The target is PhoP, an alkaline phosphatase synthesis transcriptional regulatory protein from Pirellulaceae, possibly represented here by a single domain. The site is a helical face with neighbouring loops, where hydrophobic side chains lie among charged ones.

Target sequence: MSRSTNAKILLVEAERVLADLTAFRLELLGYDLTVVSEGAQARDYLRRSPIDLMIVDTKLPEGDGIEWLTELRLEFKADDFPVMMFSLDPSLESVRRAILAGAQDYLITPFDPTVLEEKVQNLLMLGVTA

Starting binder, an 82-residue minibinder: DPEIFRRVQRRLERYLGTFRDPRARELAARLYQAIARFKGNDRFFRKADKILDRMEAASLSEERISWVLSNLRRLARRVAAQ

Structure prediction before any mutation:
Amino acid sequence: MSRSTNAKILLVEAERVLADLTAFRLELLGYDLTVVSEGAQARDYLRRSPIDLMIVDTKLPEGDGIEWLTELRLEFKADDFPVMMFSLDPSLESVRRAILAGAQDYLITPFDPTVLEEKVQNLLMLGVTA
Amino acid sequence: DPEIFRRVQRRLERYLGTFRDPRARELAARLYQAIARFKGNDRFFRKADKILDRMEAASLSEERISWVLSNLRRLARRVAAQ
Repeated sequence: MSRSTNAKILLVEAERVLADLTAFRLELLGYDLTVVSEGAQARDYLRRSPIDLMIVDTKLPEGDGIEWLTELRLEFKADDFPVMMFSLDPSLESVRRAILAGAQDYLITPFDPTVLEEKVQNLLMLGVTA
Repeated sequence: DPEIFRRVQRRLERYLGTFRDPRARELAARLYQAIARFKGNDRFFRKADKILDRMEAASLSEERISWVLSNLRRLARRVAAQ
């Protein structure tokens, strides 16, 4: 199985500075970034277009992004694409909630760029092997 | 576009004169020095200008401002090395 040279990443992030920096950094690595600021926009996009990875903040304008992911996973399974959470909350409780909701990884923000790049690479490699 | 480079440069000069936090001022100075090496990269400067504009509008904490400037400096160094 071969992956596109431009793996498609959907970033769901309402904080514009974080979204822009994340997208710019990942674009420089050769990824195809789509950025939306709301869960509803993300869901509409996913129904039209396949992706290779979703990154979603635990804080969305609609509310709790972990709860949003729980509902999304009724329609899009982990085998469809991996999910990484962005969050200001470093607690093990939040991490556990995210994993139970269907996320494959969790990154505390503001992040170390090296950690972001490693986690993205790892998650995209898991999709290839699956 | 030489104008986009100058806009980023002017923003950073303003930060050096107005930021009260020493760490943020240091990072602004380091970014200013980093971009002087490759002023012809319009894509980088358009992205950086937009990010700095949004940072100014967002009333971010000094800690978050330092993170933004550090991240942009590291991006500038990566772009310059390519």

The binder's third helix lies along target R16, D20, F24 and E27. Its fourth covers target V17, L18, L21 and R25 and reaches the stretch from P110 to E117. Every structure and binding effect described here is computed, and none is measured. A script chooses substitutions in the binder, and each trial is compared with the reference, the best design so far.

## Trial 1

I51K, R54G, N71V and R78Y come out far behind in the prediction. In the reference, binder I51 rests against target D20 and L21, while R54, N71 and R78 make polar links to target D20, R25 and E117, respectively. The variant has no reliable placement, perhaps because it gives up these links and puts a charge beside a leucine.

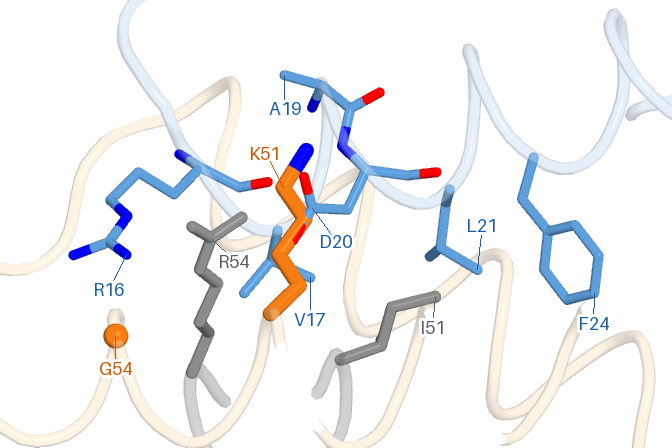
R54G and I51K overlaid on the reference pose near target R16, D20 and L21, with old side chains gray, new ones orange and target residues blue. Only one of the repeated predictions is pictured each time, with dashes for its possible hydrogen bonds; the text counts only contacts that most of the models share.

## Trial 2

With I51F, R54E, M55K and V68I, the prediction falls far behind and the docking is uncertain. Glutamate at 54 would face target D20 with a like charge, and larger side chains at 51 and 68 may crowd target L21.

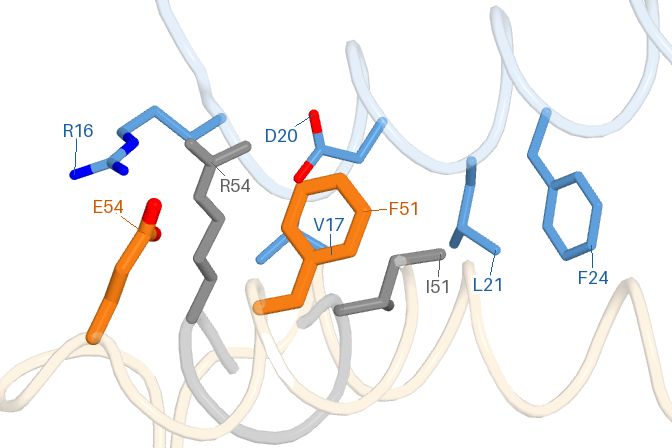
R54E and I51F overlaid on the reference pose, with target R16, D20 and L21.

## Trial 3

K50R and I51A leave the binder far behind in the prediction, without a dependable pose. Binder K50 only grazes target D20, and arginine keeps its charge. The likelier cost is alanine covering less of target D20 and L21 than isoleucine does.

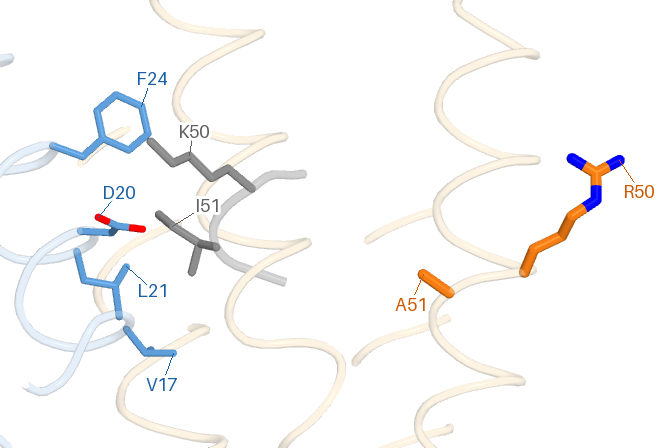
I51A and K50R overlaid on the reference pose, with target D20, L21 and F24.

## Trial 4

N71A with L75Q is predicted to trail by a wide margin. Alanine cannot make binder N71's side-chain hydrogen bond to target R25, and glutamine is a polar replacement for a leucine lying against target F24. Either could explain why no convincing complex emerges.

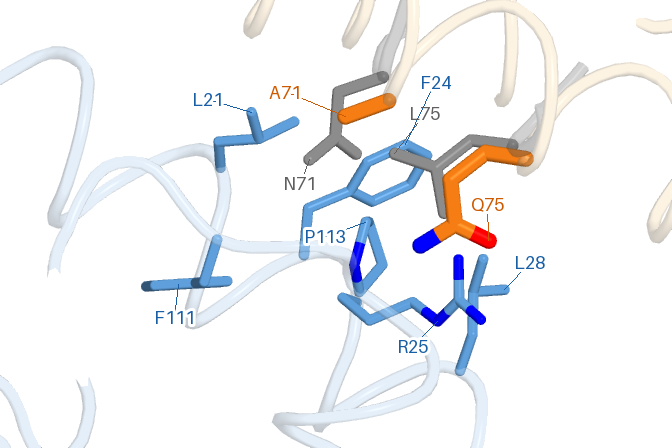
L75Q and N71A beside target L21, F24 and R25.

## Trial 5

R43W, I51Y, R74L and L75I also land far behind in the prediction. The arginines' salt bridges to target E27 and D112 become impossible, and tyrosine may be too large for position 51. With the placement unresolved, these costs cannot be separated.

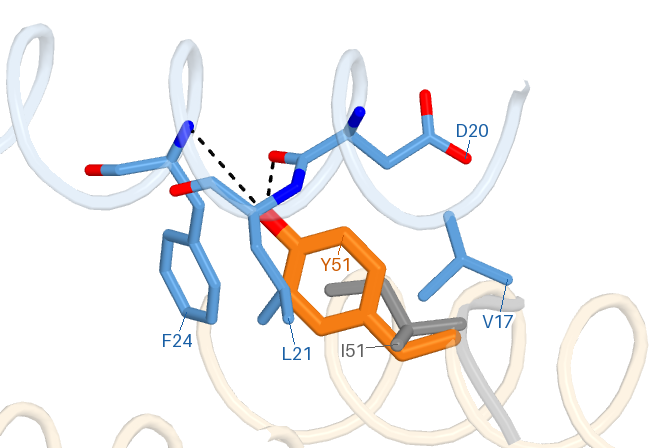
I51Y beside target D20, L21 and F24.

## Trial 6

The prediction puts R54K, N71A, R74H and L75Q far behind, again with no trustworthy pose. Lysine preserves the charge facing target D20, but the variant repeats both substitutions of trial 4, so it says little about lysine or histidine.

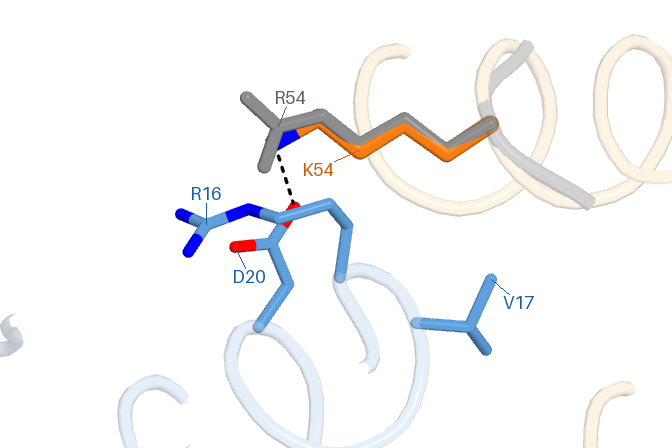
R54K beside target R16, V17 and D20.

## Trial 7

K47R, A58G, L60F and R64Y come out ahead in the prediction. Binder F60 keeps leucine's contact with target V17 and adds E15. Y64 trades a salt bridge to target E15 for a hydrogen bond, retains P110 and also reaches V17. R47 holds target F24 and E27 as lysine did, position 58 makes no lasting contact, and binder R43 loses its bridge to E27.

Better aromatic cover of target V17 is a plausible explanation, though no substitution is tested alone. All four are carried into the new reference.

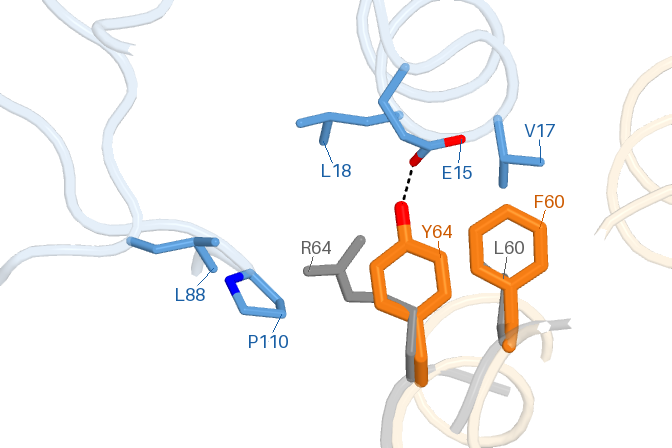
R64Y and L60F with target E15, V17 and P110.

## Trial 8

Y64W, N71D, R74E and L75K drop far behind the new reference in the prediction, and the pose is indeterminate. Tryptophan lacks the hydroxyl that tyrosine offers target E15. The other substitutions bring charges against target L21, P113 and F24, where shedding water is probably costly.

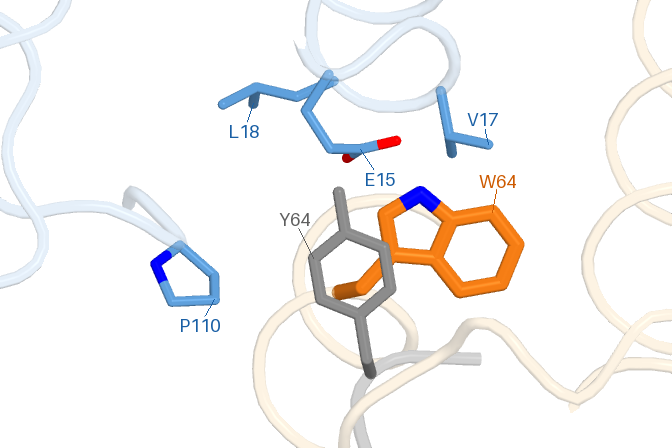
Y64W overlaid on the reference pose, with target E15, V17 and P110.

## Trial 9

For N71D, L72A, R74Y and L75M, the predicted result is far behind, with no settled docking. Binder N71 and L72 both touch target L21. Charging one and shortening the other may spoil that packing, obscuring whatever tyrosine and methionine contribute.

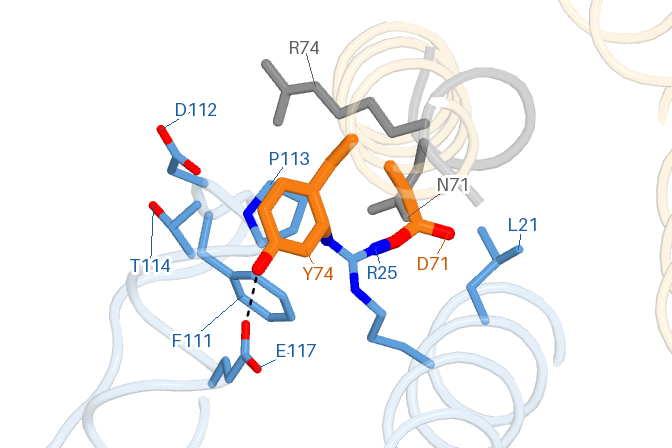
N71D and R74Y with target L21, R25 and P113.

## Trial 10

R54D and N71D together fall a long way behind in the prediction. Aspartate at 54 would turn attraction to target D20 into repulsion. At 71 it could in principle pair with target R25, but would also border hydrophobic L21. No reliable pose shows which matters more.

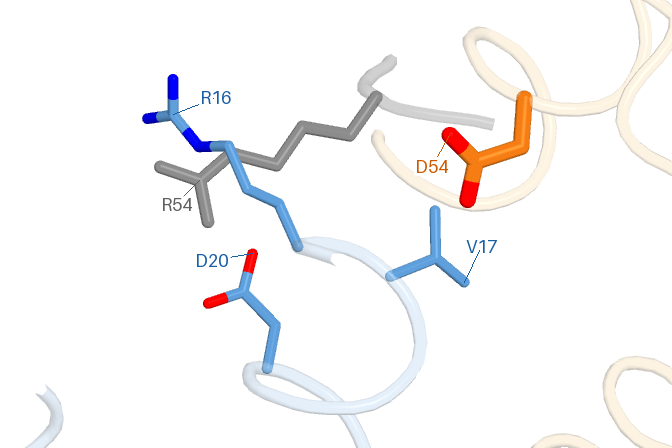
R54D overlaid on the reference pose, with target R16, V17 and D20.

## Trial 11

F44D, R47K, N71D and R78A finish far behind in the prediction, their placement unclear. Lysine at 47 merely restores the starting residue. More suspect are the aspartate replacing a ring against target F24 and the recurring aspartate beside target L21.

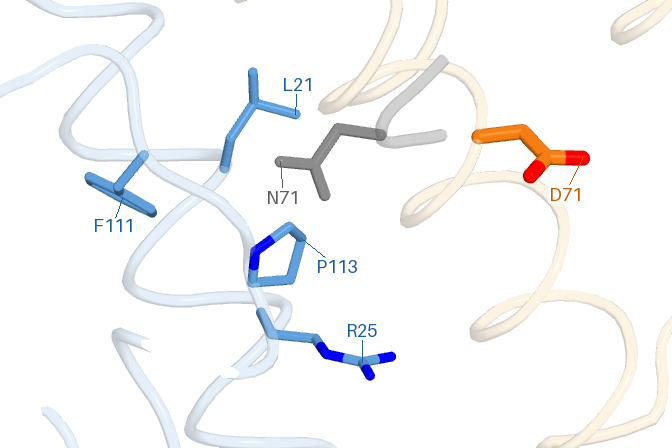
N71D beside target L21, R25 and F111.

## Trial 12

L27Q and N71M move the binder ahead in the prediction. Binder position 27, in the second helix, has no stable target contact before or after. M71 gives up hydrogen bonding to target R25, keeps L21 and gains F111 and P113, suggesting that this spot suits a long nonpolar side chain. Binder R54 packs less against target D20 but keeps the salt bridge. Methionine is the likelier source of the gain, though it is not isolated, and both substitutions enter the reference.

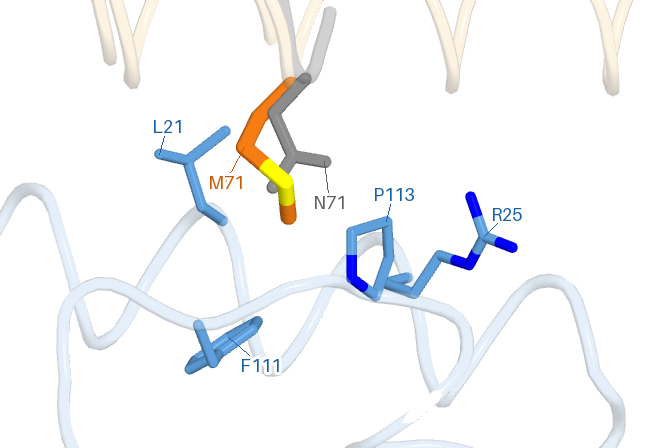
N71M among target L21, R25, F111 and P113.

## Trial 13

F44L, I51V, R54E and L75Q put the design far behind in the prediction, with no credible complex. The side chains meeting target L21 and F24 become smaller or more polar, while the charge facing target D20 is reversed. Any of these could contribute.

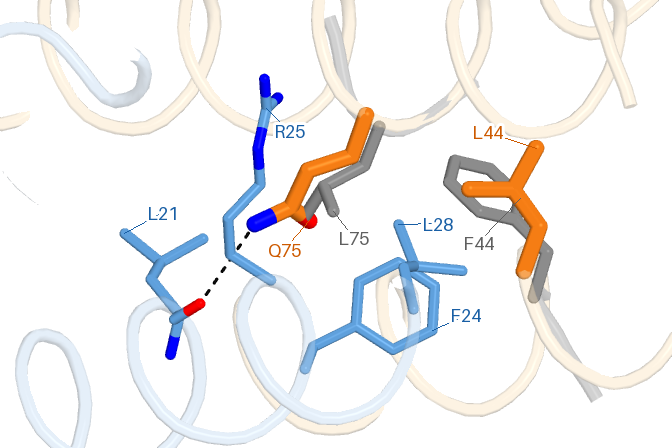
L75Q and F44L with target L21, F24 and L28.

## Trial 14

R47N with R54E comes out far behind in the prediction, and the binder shifts. The arginines had formed salt bridges with target E27 and D20. Now N47 hydrogen-bonds to the backbone of target P110, E54 pairs with target R25 and touches P113, and binder W67 loses target L18. The original salt bridges may help fix the binder's orientation.

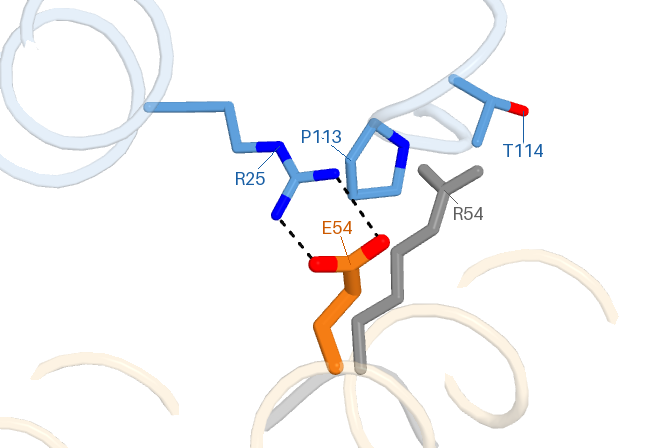
R54E with target R25, P113 and T114, the old binder overlaid on the new pose.

## Trial 15

The prediction leaves R54L, M71Q, L75Y and V79A well behind, by a large margin. Binder L54 touches target R16 and D20 without a salt bridge, Q71 loses target F111, and A79 only brushes target L28. Binder Y64 also loses target P110. Y75 adds target L21 and P113, and R47 picks up D20, but these gains apparently do not compensate.

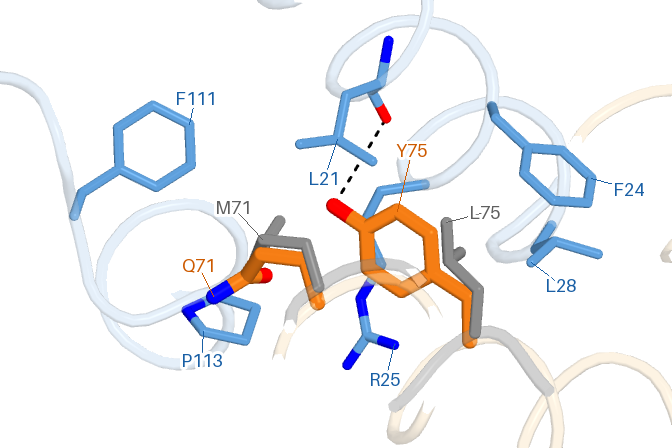
L75Y and M71Q with target L21, F24, F111 and P113.

## Trial 16

W67A and V68Y are far behind in the prediction and cannot be placed reliably. Binder W67 spans target L18, L21, P110 and F111 and hydrogen-bonds to the F111 backbone, a role alanine cannot fill. Tyrosine may also overfill valine's space against target V17 and L21.

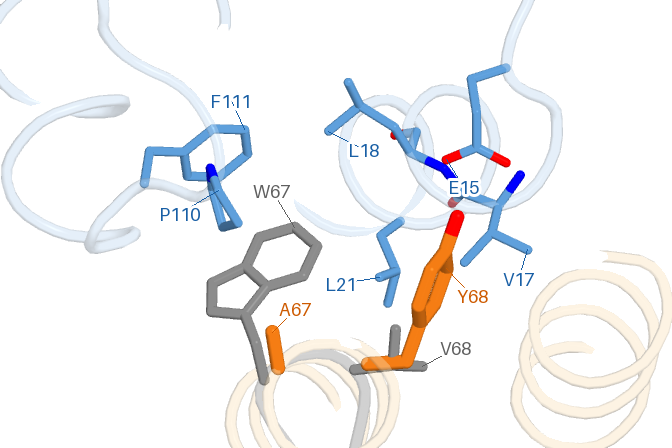
W67A and V68Y overlaid on the reference pose, with target V17, L18, L21 and F111.

## Trial 17

Combining F44V, R54F, L75I and R78Q sets the prediction far back. Binder V44 scarcely reaches target F24. F54 adds target V17 but cannot form a salt bridge with D20, which R47 takes up. I75 keeps leucine's contacts, while Q78 hydrogen-bonds to target R25 and loses L28 and L29. The thinner cover of target F24 and L28 and the missing charge at 54 are plausible costs.

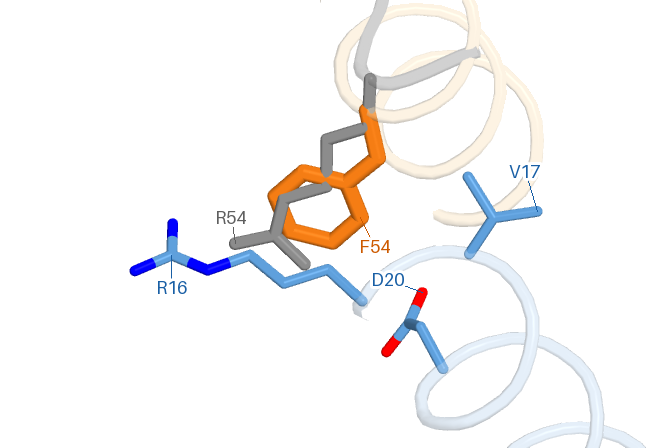
R54F beside target R16, V17 and D20.

## Trial 18

F44L, F60A, L72F and L75V come out far behind in the prediction, with an uncertain pose. Side chains shrink against target F24 and V17 while one grows against L21, so the surfaces may no longer match even though all remain nonpolar.

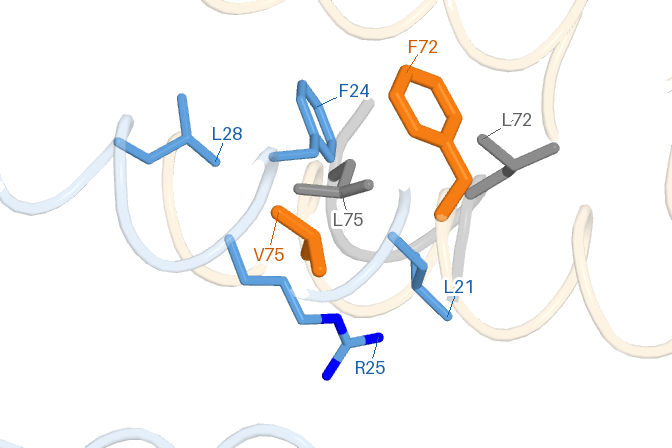
L75V and L72F with target L21, F24 and R25.

## Trial 19

S70G, R74Y, L75I and R78W come out ahead in the prediction. Binder Y74 gives up a salt bridge to target D112 but keeps P113, adds R25, T114 and E117, and hydrogen-bonds to E117. W78 lies against target R25 and L28, removing a positive charge from beside R25. I75 retains target F24 and R25, and position 70 makes no lasting contact. Elsewhere, binder R54 regains packing against target D20 and V79 loses L28.

Aromatic rings can sit favorably against arginine, which may explain the gain. R74Y and L75I each appeared in losing variants, so their company evidently matters. All four substitutions are carried forward.

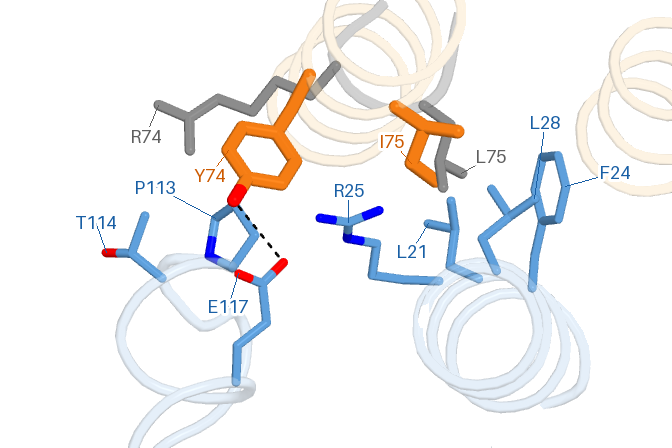
R74Y and L75I with target F24, R25, P113 and E117.

## What the target wants

The best design combines trials 7, 12 and 19. It comes out far ahead of the start in the prediction, and its interface is modelled with confidence.

Final sequence: DPEIFRRVQRRLERYLGTFRDPRAREQAARLYQAIARFKGNDRFFRRADKILDRMEAGSFSEEYISWVLGMLRYIARWVAAQ

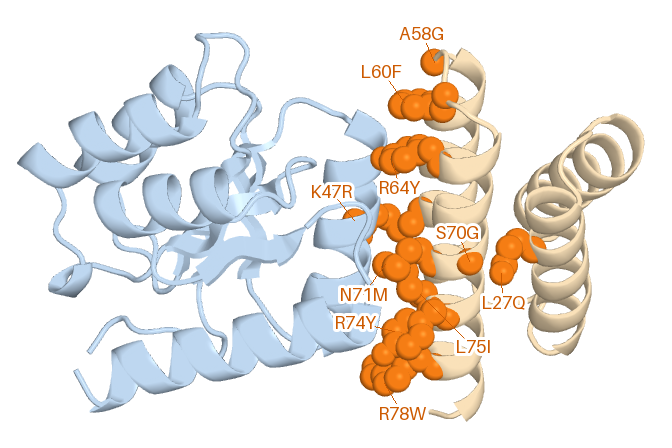
The final complex, target pale blue and binder pale orange, with side chains that differ from the start as orange spheres.

The predictions favor a hydrophobic centre around target V17, L18, L21 and F24. Binder W67 fits against target L18, P110 and F111, with aliphatic I51, V68 and L72 around L21 and M71 reaching toward F111 and P113. Binder F44 and I75 cover target F24.

At the ends of this patch they favor aromatics: binder F60 and Y64 over target V17, and Y74 and W78 against target R25, with the tyrosines hydrogen-bonding to target E15 and E117. Along the third helix they favor positive charges, with R47 facing target E27 and R54 facing D20, despite nearby R16.

They disfavor replacing R54, resizing I51, shrinking F44 or W67, and putting charge at 71 or a strongly polar residue at 75. Because every trial changes several residues, these preferences are inferences from combinations.